Student: The target is a DUF305 domain-containing protein from Actinomycetota. Where does the 86-residue minibinder sit on it?

Target: MTAIIPHHRAAIQMAELDLERGESPDIRTHAENIIANQQHQIDQFTRWLDEWHGLTPEEAKEEAPREARREMAKMDRETEQMIEELRRVEEGEGFDKAFVVRMIPHHQGGIIEFLEPQSRAPHAELRVAAATGILNQEAEVVDFRTWLSAQEGED

Starting binder: MSLYELRNEFQQLANKMLENGDDDDDIYRLIIVALEEIKQHSKDEIDEIERADGDDSFSKEEIKNLKKIIKLIEEFIEDLKEEISQ

The two are predicted to dock like this:
């Protein structure tokens, strides 16, 4: 649960950049959905951390085992690099492609992060939210792939 | 069934089960159905990339991630089935 909040924050940042700089209506719709859905889950997980454990997201991150903290730090650095690369891309249809090629692996990482809690979390509400997140992100990846393939065929 | 239709039905059924306080086994069974569909879509995506002769670094990374997702799904489906078997 602790790694998914910063993962979702990063996805929202990239989606906000696409709303500003992208021009594809289809990708704009996905960016809007990412912002809404992943902010809802951030709020949900933040609330559950407080209610069930009395922790903020930052406190939960600090209390994670050393190996988990190390993996989260690696993921944060890779995510920061991805966002900085995206900030350097010019606005227009080229921005939409740059957003999509980065969002696909980012969503796949989120699916991987949700696979343990959907099975092993003690609270049924968290298991359902994790499975919902897996389904949302997989549906988006499939649509992003389809869109990307159509663009590549247009060379 | 599209993944969006699956997501919508999953949310509707799972939220009703949570509201009613239904048995965790029913929620586990519903999640297994969702995971089996995601596994199949992931396999189809690999097949699509391979049919398009996708051998660039992006396509290779995608296939690597999809294979990892499939492997983890198979492991967690076994875990879920064990929870039901109790």

Tutor: Its three helices lie across a mostly helical surface, roughly from target Val101 to Leu148. All structures and binding outcomes here are computed, not measured.

Student: In the first trial, what happens to binding when the binder carries Phe10Lys, Leu66Glu and Lys68Arg?

Tutor: It probably deteriorates sharply. Binder Phe10 originally rests against target Ala131 and Leu135, where a charge may be unwelcome. But the variant cannot be placed reliably, so no replacement can be singled out.

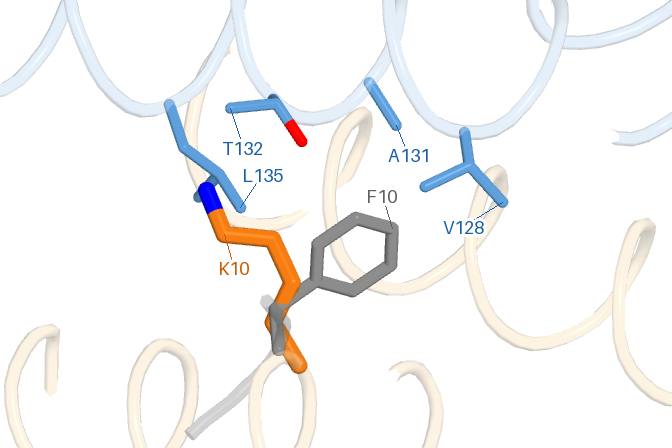
Phe10Lys, overlaid on the earlier pose near target Ala131 and Leu135, with the old side chain gray, the new orange and target residues blue. Each close-up shows one of several predicted models, with close polar atoms joined by dashes; the discussion ignores those that don't recur across predictions.

Student: Before I order Leu3Gln with Ile38Tyr, do they hurt binding?

Tutor: Yes, predicted binding suffers. Gln3 keeps the contacts of Leu3. In the second helix, Tyr38 reaches target Ile111 and hydrogen-bonds to Glu138, but leaves Leu135, as does binder Ala34. The ring may be too bulky.

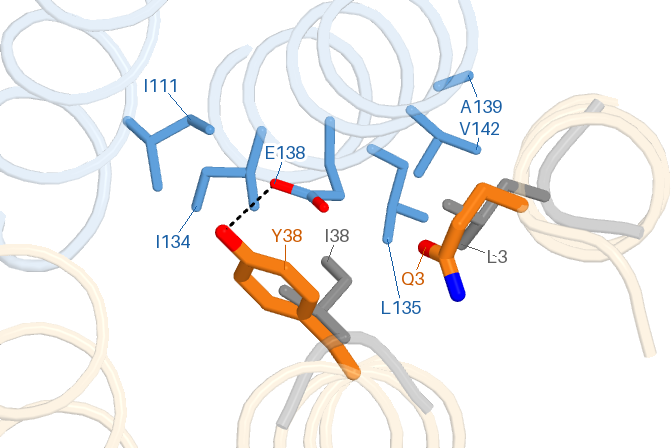
Ile38Tyr and Leu3Gln with target Ile111, Leu135, Glu138 and Ala139.

Student: Do Ala14Lys, Glu45Gly and Phe58Ser make a better binder?

Tutor: No, a far worse one, by prediction. Position 14 loses target Val128, Gly45 only grazes Arg145, and Ser58 all but abandons the hydrophobic patch of Val101, Ile104 and Leu148. Each helix loses packing, so all three could contribute.

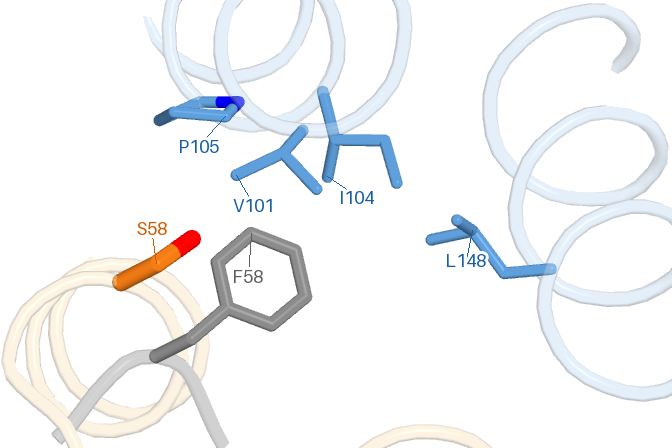
Phe58Ser with target Val101, Ile104 and Leu148.

Student: Would Tyr4Glu with Lys68Trp count as affinity maturation?

Tutor: No, expected affinity erodes. Trp68 still meets target Ile112, but Glu4 loses the tyrosine's contact with Ala139 and hydrogen bond to Asp143. Nearby acidic target residues may repel it.

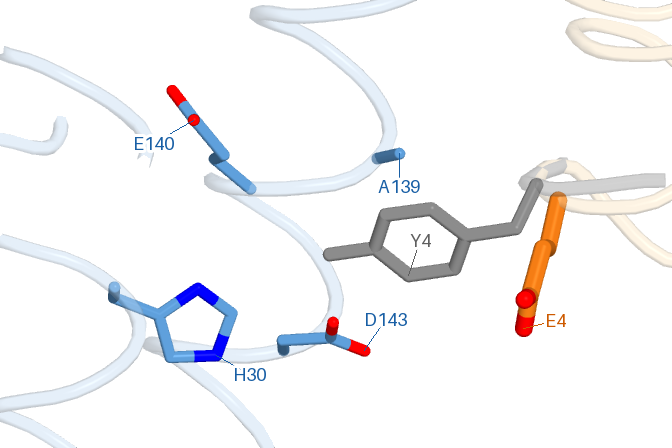
Tyr4Glu with target Ala139, Glu140 and Asp143.

Student: What happens with Ile27Ala and Lys68Arg?

Tutor: Binding probably deteriorates. Arg68 keeps target Ile112 and adds a salt bridge to Glu116, while position 27 loses its faint contact with Ala124 and Val128. Contacts also shift along the binder's first helix, leaving the cause unclear.

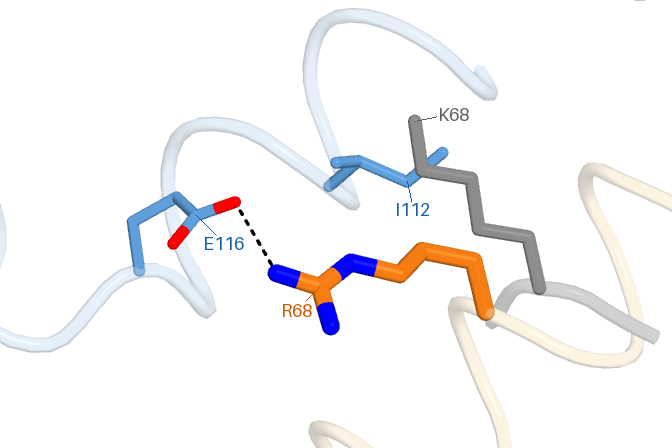
Lys68Arg with target Ile112 and Glu116.

Student: Does Leu6Phe hurt binding?

Tutor: No, it's predicted to be essentially neutral. Both side chains lie against target Leu135, so the ring seems to add little.

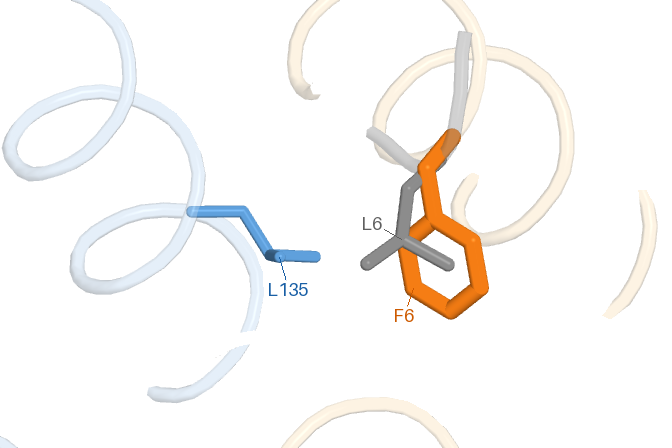
Leu6Phe beside target Leu135.

Student: Does Glu62Lys make a better binder?

Tutor: No, a much worse one in the model. Glu62, in the third helix, touches target Ile104 and forms a salt bridge with Arg145. Lysine loses that bridge and only brushes Ile104 and Gln108. Since this replacement comes alone, it suggests that the negative charge matters.

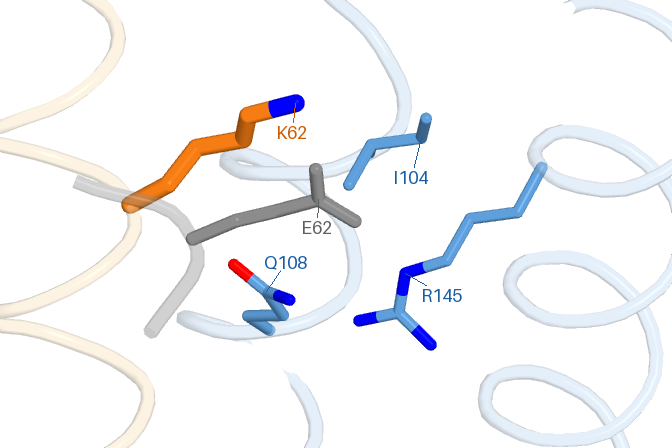
Glu62Lys with target Ile104, Gln108 and Arg145.

Student: Would Ile38Lys mature affinity?

Tutor: No, it erodes predicted affinity. Lys38 gains a salt bridge to target Glu138 but, like the tyrosine, reaches Ile111 and leaves Leu135. The charge pair apparently cannot pay for a long side chain in these largely hydrophobic surroundings.

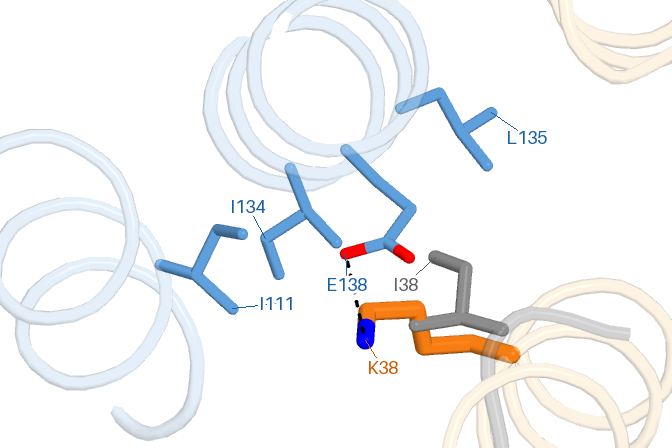
Ile38Lys with target Ile111, Ile134, Leu135 and Glu138.

Student: What happens when the binder carries Ile27Thr and Phe76Tyr?

Tutor: Binding probably stays level. Position 27 gives up only marginal contacts, and Tyr76 meets target Leu115, Glu116, Ser119 and Arg120 just as phenylalanine does. The starting sequence remains the best design so far.

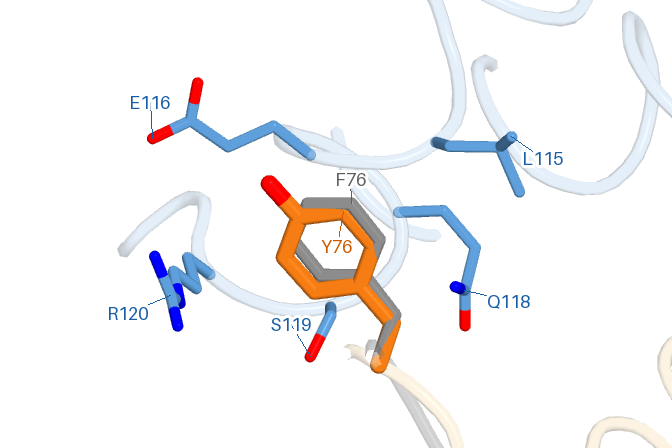
Phe76Tyr with target Leu115, Glu116, Ser119 and Arg120.

Student: Before I order Ile38Val, does it hurt binding?

Tutor: No, it's actually predicted to help, and it is carried forward. Val38 keeps target Ile134 and Glu138 but drops Leu135, so contacts alone don't explain the gain. Given the tyrosine and lysine results, a smaller side chain may let the helix settle more comfortably.

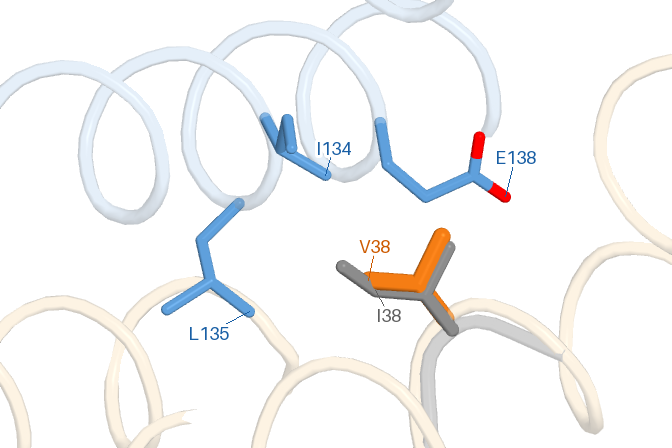
Ile38Val with target Ile134, Leu135 and Glu138.

Student: Do Val38Ile, Glu48Gln and Ile73Met improve on that?

Tutor: No, the modelled binder is worse. The restored isoleucine keeps target Glu138 but loses Ile134. Position 48 makes no lasting contact either way, and position 73 stays against Leu115. This fits a preference for valine, without isolating it.

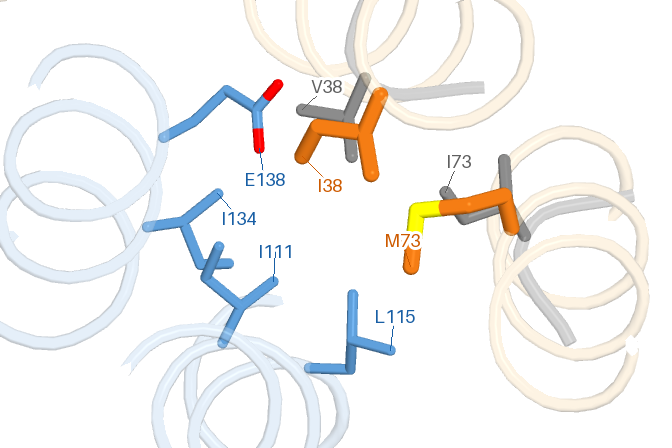
Val38Ile and Ile73Met near target Leu115, Ile134 and Glu138, with the old binder overlaid on the new pose.

Student: Would Arg7Trp with Glu45Ile be affinity-maturing?

Tutor: Yes, predicted affinity matures, and both join the best design so far. Trp7 gives up arginine's hydrogen bond to target Asn136 but spreads over Asn37 and Thr132 as well as Leu135 and Asn136. Ile45 still touches Arg145, losing a salt bridge there but removing a negative charge near target Glu138, to which binder Ser42 now hydrogen-bonds. Broader packing or less repulsion could be responsible.

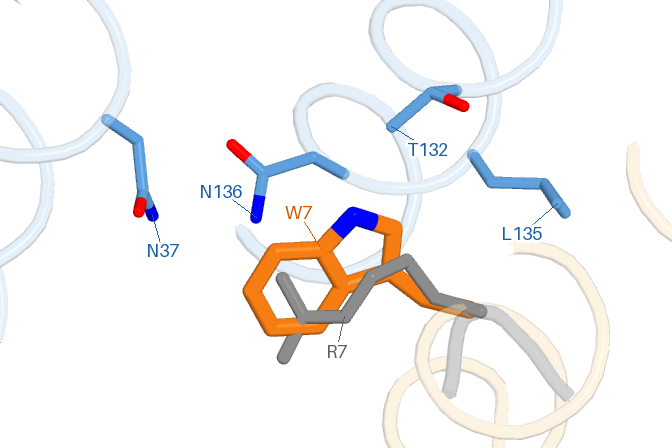
Arg7Trp with target Asn37, Thr132, Leu135 and Asn136.

Student: What happens with His41Trp, Ile45Gln and Glu61Leu?

Tutor: Binding probably deteriorates greatly. Trp41 adds target Val141 and Arg145 to histidine's Glu138 and Val142, while positions 45 and 61 keep Arg145 and Pro105, respectively. Binder Leu6 loses Leu135 and Trp7 loses Asn37, so the added bulk may unseat the binder, though the cause is uncertain.

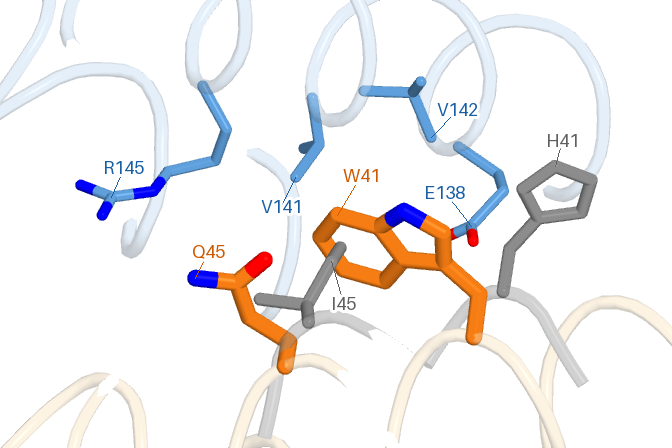
His41Trp and Ile45Gln with target Glu138, Val141, Val142 and Arg145.

Student: Do Phe58Leu, Phe76Glu and Leu80Tyr hurt binding?

Tutor: No, together they're expected to help, and all are kept. Position 58 holds target Val101 while trading Arg102 for Pro105. Glu76 gives up the ring's packing and only skims Leu115. Position 80 switches from Ser119 to Arg127, whose positive charge can suit an aromatic ring. Which replacement matters most is unresolved.

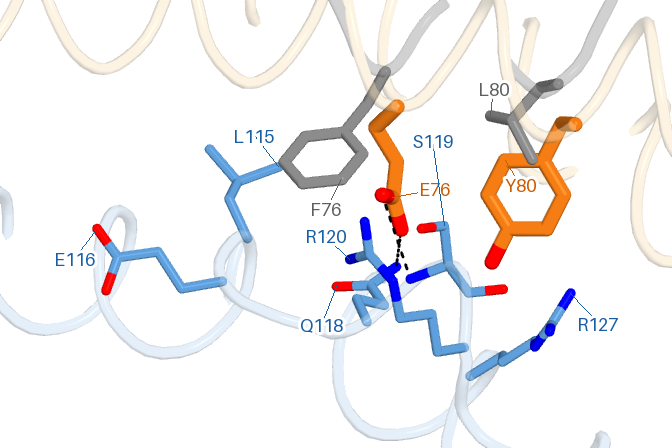
Phe76Glu and Leu80Tyr with target Leu115, Ser119 and Arg127.

Student: Do Ile49Tyr, Ile69Leu and Glu83Gly make a better binder?

Tutor: No, the prediction is far worse. Tyr49 adds a hydrogen bond to target Arg145, but Leu69 loses Gln108 while keeping Ile111 and Ile112, and Gly83 forfeits a salt bridge to Arg127. Glycine may also loosen the helix's end.

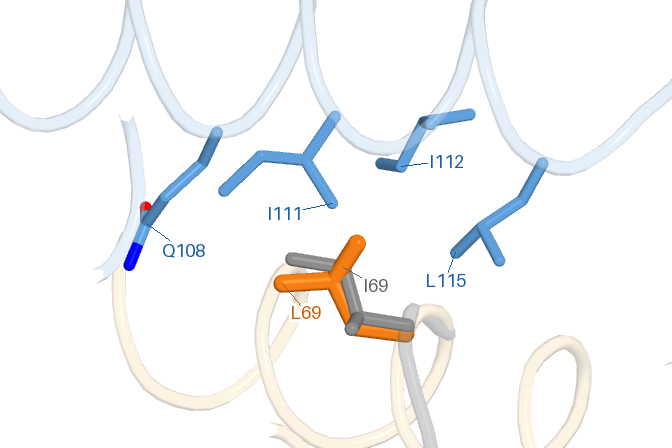
Ile69Leu with target Gln108, Ile111 and Ile112.

Student: Which design is best overall?

Tutor: The one carrying Arg7Trp, Ile38Val, Glu45Ile, Phe58Leu, Phe76Glu and Leu80Tyr. It is predicted to bind far better than the start, with a confidently modelled interface.

Final binder: MSLYELWNEFQQLANKMLENGDDDDDIYRLIIVALEEVKQHSKDIIDEIERADGDDSLSKEEIKNLKKIIKLIEEEIEDYKEEISQ

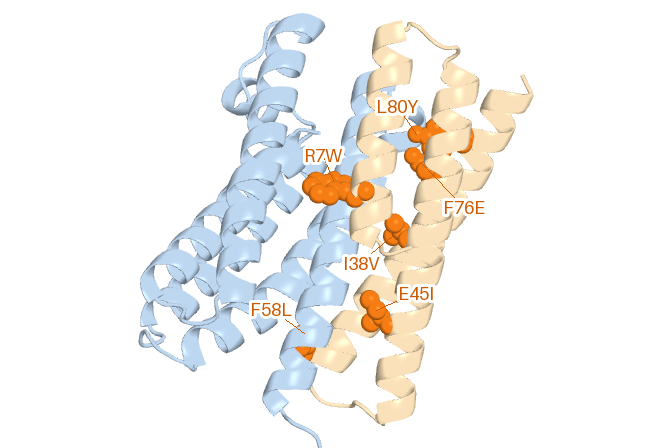
The final complex, with the target pale blue, the binder pale orange and side chains that differ from the start as orange spheres.

Student: So what does this target want from a binder?

Tutor: The predictions favor hydrophobic cover along target Val128, Ala131, Ile134 and Leu135, supplied by binder Phe10, Ala14, Ile31 and a compact Val38. Aromatic Tyr4 and Trp7 extend that surface, while binder Leu58, Ile69 and Leu72 cover target Val101, Ile112 and Leu115, respectively.

They also favor an acidic residue at binder position 62 facing target Arg145, with Ile45 nearby, and binder Tyr80 and Glu83 beside target Arg127. Support is most direct for positions 38 and 62, where replacements come singly; the rest relies on contacts and grouped trials.

They argue against lysine at 62, long or bulky side chains at 38 and, less certainly, charges at 4, 10 or 14 and tryptophan at 41. An extra salt bridge or hydrogen bond is no assurance of better predicted binding when packing is lost with it.